Q: The target is Saccharomyces cerevisiae uncharacterized protein YOR238W: MDEKVELILVPCHSIWKSSSHPSDNSVNLGQLPEYWHLAPFQYEGNDHLAFIKHGLTAIKLLLQRFDTATVIFSGSQTKKEAGAISEAQSYYFLFEKLIRYVMSNDNIDVPNFDNELRLLLKEVKNLLSSQNVNVDELFYGGSITTEEFSLDSFDNLIYSIYRFEEVNKKFPQKITIIGFAFKMPRFISCHAKAIDYPQSNITYIGIDPKPANYNQTQLSKYYDDLVQMEDKNALSLFSSDWYATKDRLLTKKRSRNPFNRTAPYAQNIFCKENGKRIEGIEDDEEYFETKIKCKMPWSSPRQ

The starting nanobody, numbered sequentially along its chain, is: QLQLVESGGGLVQAGGSLRLSCTASGSDYVMGWFRQGPGKEREFVASISWSGGSTYYADSVKGRFTISRDNAKNTLYLQMNSLKSEDTAVYYCAAGEWYSDLSYDYWGKGTRVTVSS

Here is the predicted structure of the unmutated complex.
């Protein structure tokens, strides 16, 4: 009996529009920005292609570690204009459609995929074929699932840990996060530390957005600005509000919940018995020292 | 809190031009234009990096519309040329904090553009 020990976490960043179809009878596989509910900042870097790269990388790793890993797409119902569909569920639908597409077609050269994404899709197809993978078992057998209550990157981590336990009846011994490379410091240096997750047991695989047709100077400026704004808009805020319970981070979190979703509260210490999130932690270091350090099911026993 | 104020909408004949403006109460945002035609979903029109060096356009407007920004005035522009009846919509200025998972989209109230045949 195989035992699931690894969480492969994909933080989601948008909602795929499954009902969108171009007039030219092509298939919607998420390849165009208009197939997504994108924010203004997500167009320059072709962020939608990075979303697909994140999910395909997760599926590639799962195929290499099928007996021991679970993939979780993580993200809530964050867009009023999209209706009551979560980011995570939209990713699940997209990747099931995409995997079935590549298994049903000899020509998988999808228009508007960039070269890196085309190569990745080919690798995934080769793994599916060489391992004789049953796609129904892959998607409906419990190896890929969703976490649909997260409203920020802290939630992506902590809620997916509890979702993994809900599905597998144990906490993950190892976590691999697949997301934007520029976000790695907030996940590893802030979130994982804030919940006492052992640093030796967590890995980050980063895939950044890629603007089309930029020369080297334009690319360097784009990535410099990206890192600068990540620090200003996220990393520095989490450094002074570890659990996102106050001030700007709490206000932003609330604004991403237009459908008033209440997170599961069973074993999750960051939720109250009524399912509402804990708010207003005044002294994050004291909270960590008294409530978290060496006290989580995943805390290292060799302190 | 970022405030966005659009102006420059109006009635114009097909083939004509209009220039939309959007004044922001702050800086350091990626900005863009969206539109919503009668009975249609809101759709993307154009976006520009905060440095002004990079632009992106929807296929339906490429070659006809030009987005630009003046950082000294915190103002975003949309020059619309060769207007068609299909361009009739309420045009919204939008801005977002760059690459926060907690990103919150800021939207103006919109300015109406009507293209008569």
């Amino acid at each position: 009996m195989d035992e699931k020990v690894e969480l492969i976490l994909v933080p989601c960043h948008s909602i795929w529009k499954s009902s969108s179809h171009p007039s030219d009878n092509s298939v919607n596989l998420g390849q165009l920005p208009e197939y997504w509910h994108l924010a203004p900042f997500q167009y320059e870097g072709n962020d939608h292609l990075a979303f697909i790269k994140h999910g395909l990388t997760a599926i590639k790793l799962l195929l290499q570690r099928f007996d021991t890993a679970t993939v979780i797409f993580s993200g809530s119902q964050t867009k009023k204009e999209a209706g009551a569909i979560s980011e995570a569920q939209s990713y699940y639908f997209l990747f099931e459609k995409l995997i079935r597409y590549v298994m049903s077609n000899d020509n998988i050269d999808v228009p508007n995929f960039d070269n890196e994404l085309r190569l990745l899709l080919k690798e995934v197809k080769n793994l599916l074929s060489s391992q004789n993978v049953n796609v129904d078992e892959l998607f409906y057998g419990g190896s890929i699932t969703t976490e649909e209550f997260s409203l920020d990157s802290f939630d992506n981590l902590i809620y997916s840990i509890y979702r993994f336990e809900e599905v597998n009846k144990k906490f993950p011994q190892k976590i691999t996060i697949i997301g934007f490379a520029f976000k790695m410091p907030r996940f590893i240096s802030c979130h994982a530390k804030a919940i006492d997750y052992p640093q030796s047991n967590i890995t980050y695989i980063g895939i950044d957005p890629k603007p089309a047709n930029y020369n080297q100077t334009q690319l360097s400026k784009y990535y410099d600005d990206l890192v600068q704004m990540e620090d200003k808009n996220a990393l520095s805020l989490f450094s002074s509000d570890w659990y996102a319970t106050k001030d700007r981070l709490l206000t932003k979190k609330r604004s991403r919940n237009p459908f008033n979703r209440t997170a599961p509260y069973a074993q999750n210490i960051f939720c109250k018995e009524n399912g509402k999130r804990i708010e207003g932690i005044e002294d994050d270091e004291e909270y960590f020292e008294t409530k978290i350090k060496c006290k989580m099911p995943w805390s290292s026993p060799r302190q | 809190q970022l405030q966005l104020v659009e102006s420059g909408g109006g009635l114009v004949q097909a083939g004509g031009s209009l220039r939309l403006s959007c004044t922001a109460s702050g800086s350091d945002y990626v900005m863009g234009w969206f539109r919503q035609g009668p009975g249609k979903e809101r759709e993307f029109v154009a976006s520009i990096s905060w440095s002004g060096g990079s632009t992106y356009y929807a296929d339906s407007v490429k070659g006809r519309f030009t987005i630009s920004r003046d950082n000294a005035k915190n103002t975003l522009y949309l020059q619309m040329n060769s207007l068609k009846s299909e361009d009739t919509a309420v045009y919204y200025c939008a801005a977002g904090e760059w690459y926060s998972d907690l990103s919150y989209d800021y939207w103006g109230k919109g300015t109406r553009v009507t293209v008569s045949s």

A: All structures and binding effects here are computed predictions, not measurements.

Q: True or false: the nanobody variant with V30A and E97Q binds less tightly than the starting design.

A: Probably true, by prediction, so the starting design remains the current lead. Its V30 rests against target P40 and F41, and its E97 forms a salt bridge with target K252. Neutral glutamine would forfeit that charge pairing, but the variant cannot be placed reliably on the target, leaving the cause uncertain.

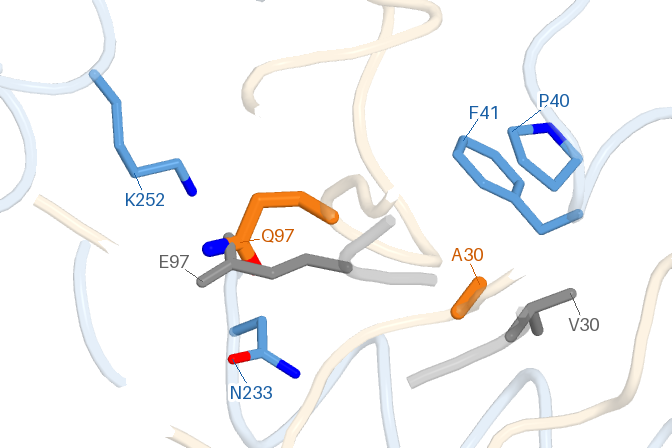
V30A and E97Q, with old side chains gray, new ones orange, and target P40, F41, N233 and K252 blue. Only one of the repeated predictions is pictured each time, with dashes for its possible hydrogen bonds; the text goes by what most predictions agree on, which may be fewer bonds.

Q: Is V30A with G26T tolerated without loss of affinity?

A: Yes, predicted affinity is about unchanged, and the lead stays. Binder position 26 makes no lasting contact either way. The smaller A30 keeps target F41 but loses P40, which binder S47 now touches and hydrogen-bonds to. This tolerance suggests that E97Q is the costlier mutation in the previous variant.

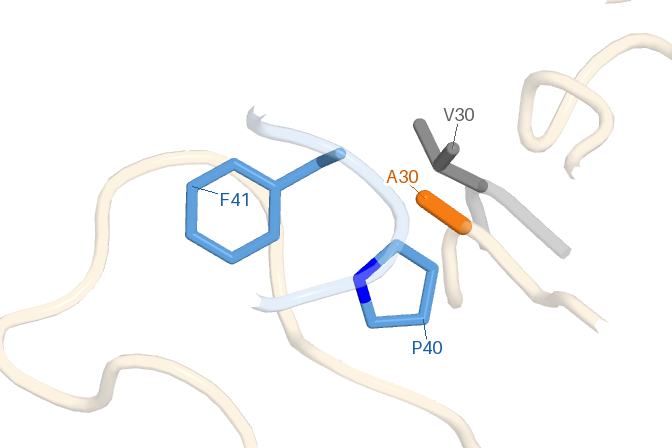
V30A beside target P40 and F41.

Q: Evaluate V30A with Y106S: better binder, worse binder, or equivalent?

A: A slightly better binder, as modelled, and it becomes the current lead. A30 again touches only target F41, binder F34 loses target P40, and neither residue at binder position 106 makes a steady contact. These contacts do not explain the gain.

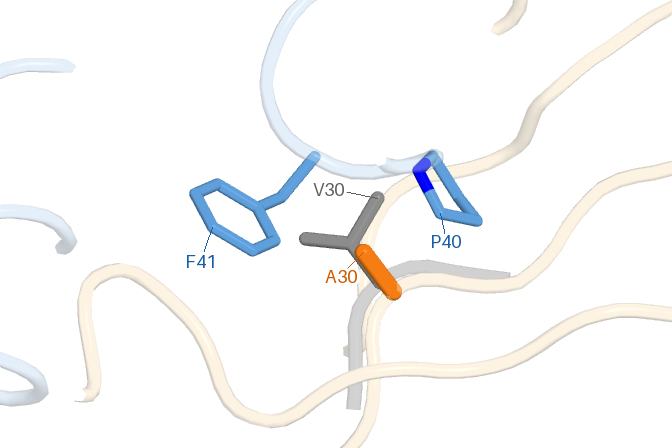
V30A with target P40 and F41.

Q: How would you describe the impact of A30T and S106Y on binding?

A: Negligible in the prediction, so neither is kept. Threonine, branched like the original valine, reaches both target P40 and F41, while binder D101 loses a backbone hydrogen bond to target R256. Refilling the space beside P40 appears to offer little.

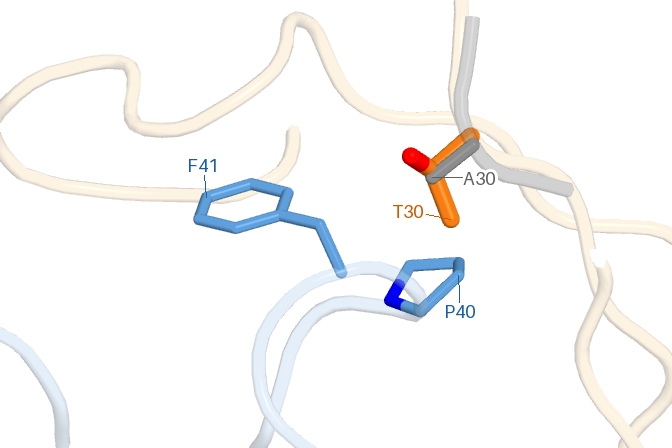
A30T near target P40 and F41.

Q: Do S27F, Y29S and S106Y together compromise recognition of the target?

A: No, predicted recognition is essentially unaffected, and the lead stands. None of these positions engages the target consistently, before or after, which may be why aromatic rings can come and go there.

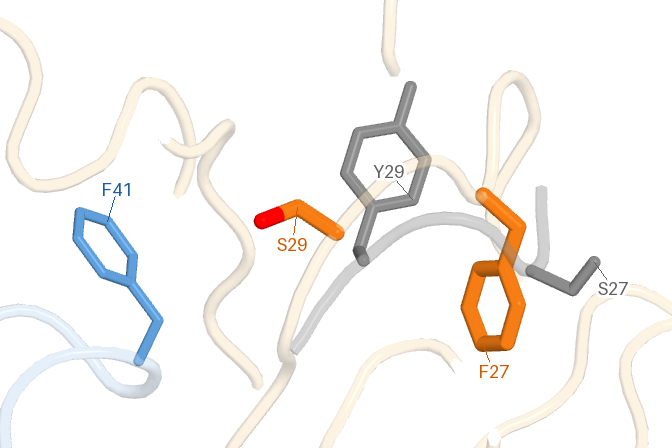
S27F and Y29S, shown with target F41.

Q: True or false: the variant with S100G and S106Y binds less tightly than the current lead.

A: False; computed binding is roughly equal, and the lead is unchanged. Binder S100 only grazes target N233 and K252, and G100 just brushes target R256. The serine side chain seems to contribute little here.

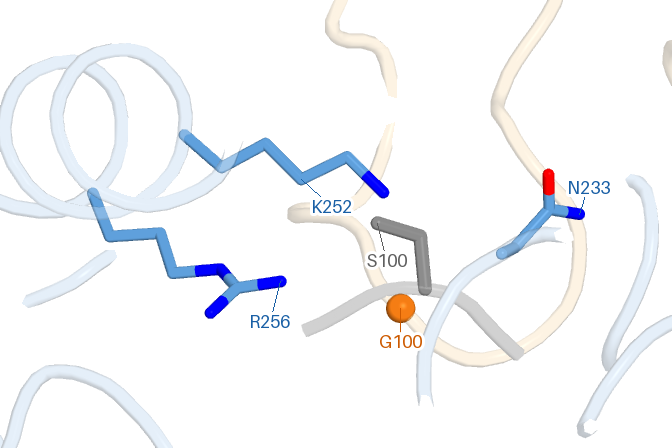
S100G with target N233, K252 and R256.

Q: Are S47Y and S106Y tolerated without loss of affinity?

A: Yes, with expected affinity about the same, so neither carries forward. Binder S47 skims target P40 and Y43, whereas the larger Y47 lies against target P40, F41 and E44 and hydrogen-bonds to E44. Binder A30 loses target F41, however, so the ring may be trading one contact for another.

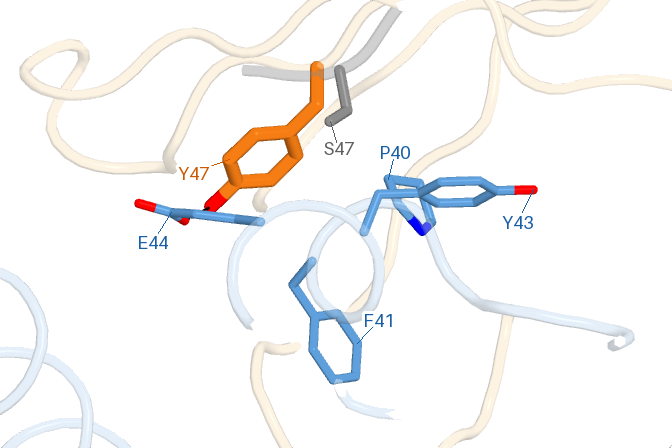
S47Y among target P40, F41, Y43 and E44.

Q: Evaluate S54Q with S106Y: better, worse, or equivalent?

A: Slightly better in predicted binding. This becomes the current lead, differing from the start by V30A and S54Q. Binder S54 hydrogen-bonds to target E44 and Y214; Q54 gives up those bonds but still leans on E44. The restored Y106 grazes target S255, and binder Y104 gains target R256. Since S106Y brings no gain in earlier combinations, glutamine plausibly helps, though its effect is not isolated.

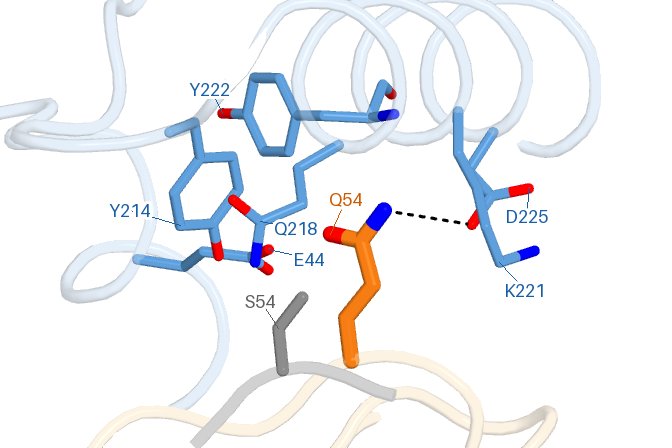
S54Q with target E44, Y214, K221 and D225.

Q: What impact do Q54S and L102M have on binding?

A: A slightly negative one, the prediction says, so the lead holds. Binder position 54 goes from resting on target E44 to only brushing E44 and D225. Binder L102 contacts target L151, while the flexible M102 lies against target T78, S255 and R256. Losing a hydrophobic partner could matter, but so could losing glutamine.

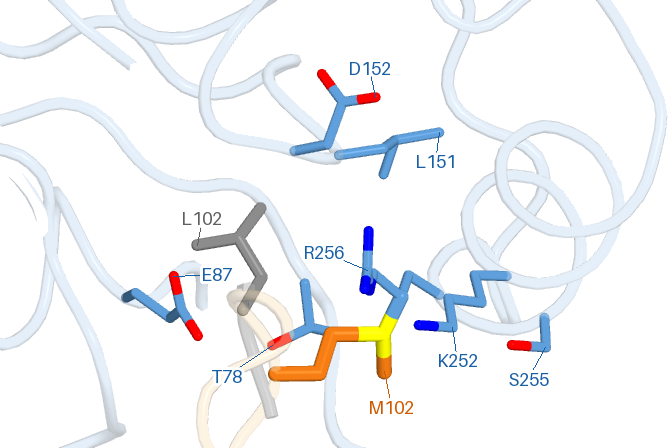
L102M with target T78, L151, S255 and R256.

Q: Do G26R and Q54S compromise recognition?

A: Yes, modelled recognition suffers, and both are dropped. Where binder G26 has no steady contact, R26 brings a positive charge close to target R248, suggesting repulsion. Binder S54 regains its hydrogen bond to target E44, but binder Y56 loses contact with that residue, so the charge may not be the whole story.

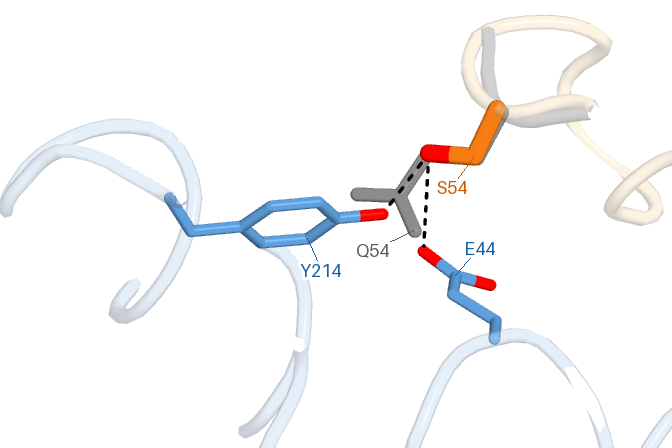
Q54S beside target E44 and Y214, with the old binder overlaid on the new pose.

Q: True or false: the variant with G26E and Q54S binds less tightly than the current lead.

A: False; predicted binding is about equal, and the lead stays. Binder E26 finds no stable partner, and S54 only skims target E44. Because this variant and the previous one differ only at position 26, arginine looks like the liability there, while the opposite charge earns no evident reward.

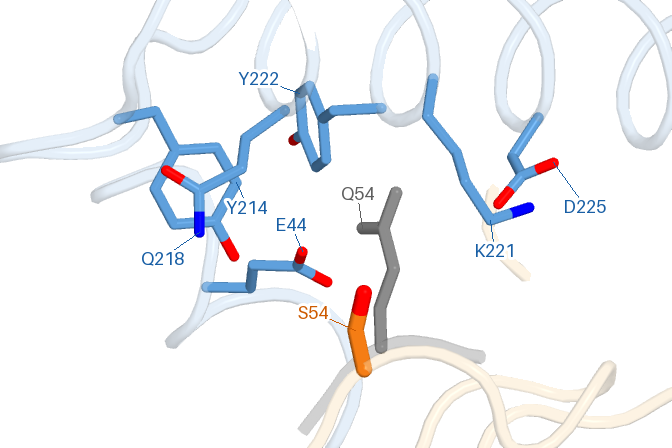
Q54S with target E44, Y214 and Y222.

Q: Is Y104E with Q54S tolerated without loss of affinity?

A: Yes, computed affinity hardly moves, and neither is adopted. The binder's Y104 ring lies against target S255 and R256, which E104 scarcely reaches, while binder S54 hydrogen-bonds to target E44. The ring therefore seems dispensable, and glutamate forms no salt bridge with the nearby arginine.

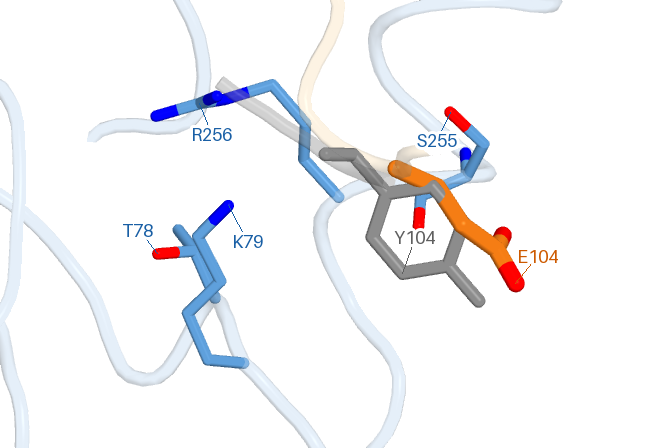
Y104E with target T78, K79, S255 and R256.

Q: Evaluate W98P with L102T: better, worse, or equivalent?

A: A better binder by prediction, and the new current lead. Binder W98 contacts target F41, D225 and M229, with a backbone hydrogen bond to N233; P98 retains just F41 and M229. Binder position 102 exchanges target L151 for R256. Proline restricts the backbone and might hold the loop in a suitable shape, while small, polar threonine may suit its charged neighbour. Neither mutation can be credited alone.

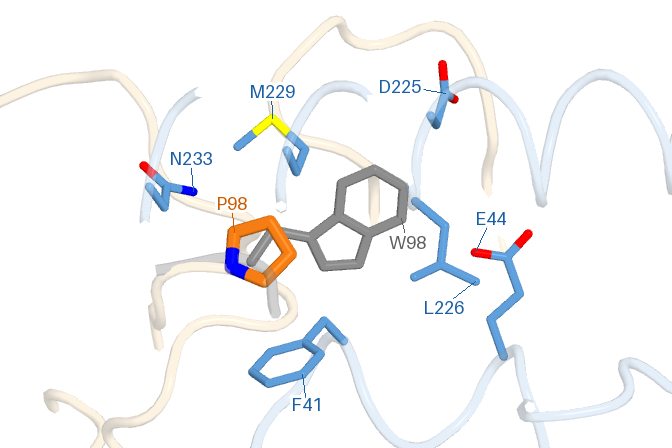
W98P with target F41, D225, M229 and N233.

Q: How would you describe the impact of Q54T, P98W and T102L?

A: Strongly negative for predicted binding, so the lead stands. Binder position 54 shifts from target K221 to E44 and Y214. Binder W98 regains the bond to target N233 and adds Y222, while binder L102 touches target D152 as well as R256. These added contacts do not explain the loss. Undoing the proline and threonine pair probably contributes, and the size of the drop suggests Q54T also costs something.

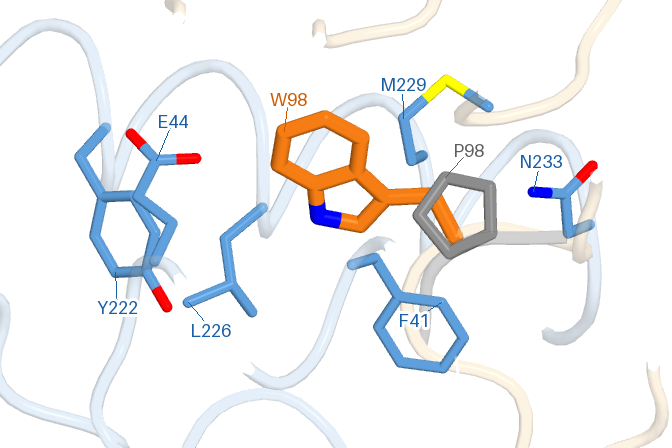
P98W with target F41, Y222, M229 and N233.

Q: Do Q54S, P98W and T102F compromise recognition?

A: Yes, predicted recognition is weaker, and none is kept. Binder S54 trades target K221 for hydrogen bonds to E44 and Y214, and binder W98 again bonds to target N233. Binder F102 extends beyond target R256 to D152, L249 and K252, while binder S100 loses its backbone hydrogen bond to target K183. Bulk at positions 98 and 102 may unsettle the loop, though the mutations cannot be separated.

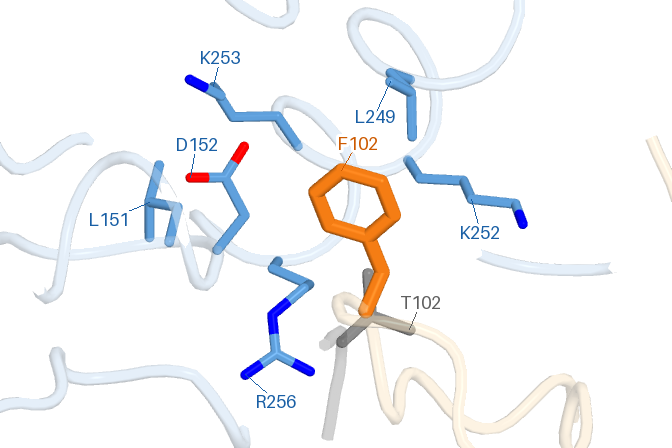
T102F with target D152, L249, K252 and R256.

Q: Which design is best overall?

A: The one carrying V30A, S54Q, W98P and L102T. It is predicted to bind far better than the start, with moderate confidence in its interface. Its sequence is: QLQLVESGGGLVQAGGSLRLSCTASGSDYAMGWFRQGPGKEREFVASISWSGGQTYYADSVKGRFTISRDNAKNTLYLQMNSLKSEDTAVYYCAAGEPYSDTSYDYWGKGTRVTVSS

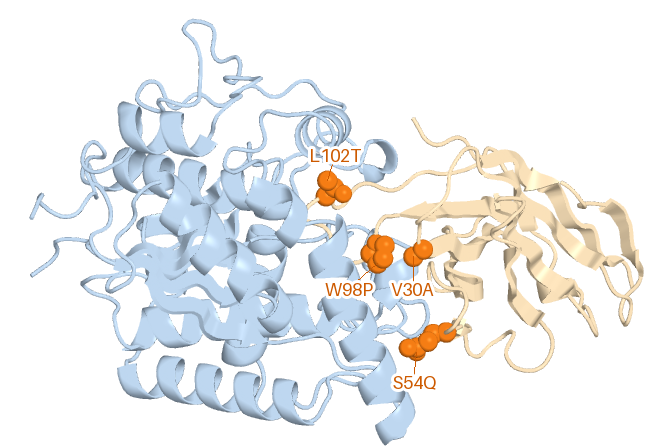
The final complex, with the target pale blue, the binder pale orange, and side chains differing from the start as orange spheres.

Q: What does this target want from a binder?

A: The predictions favor hydrophobic contacts flanked by charge pairs. Target P40, F41, Y43 and M229 meet the binder's small A30, S47 and P98 and aromatic F34, F44, W50 and Y56. Binder Y99, never varied, nestles among target F41, F182, P209 and L226 and hydrogen-bonds to Y222. Acidic binder residues meet basic target ones: D28 with K232, E41 with K17, E97 with R248 and K252, D101 with R186, and D105 with K79.

They also favor proline at binder position 98 together with threonine at 102 and, more tentatively, glutamine at 54. They disfavor arginine at 26, restoring bulk at both 98 and 102, and possibly threonine at 54 or a neutralized E97. Extra contacts alone do not reliably improve predicted binding.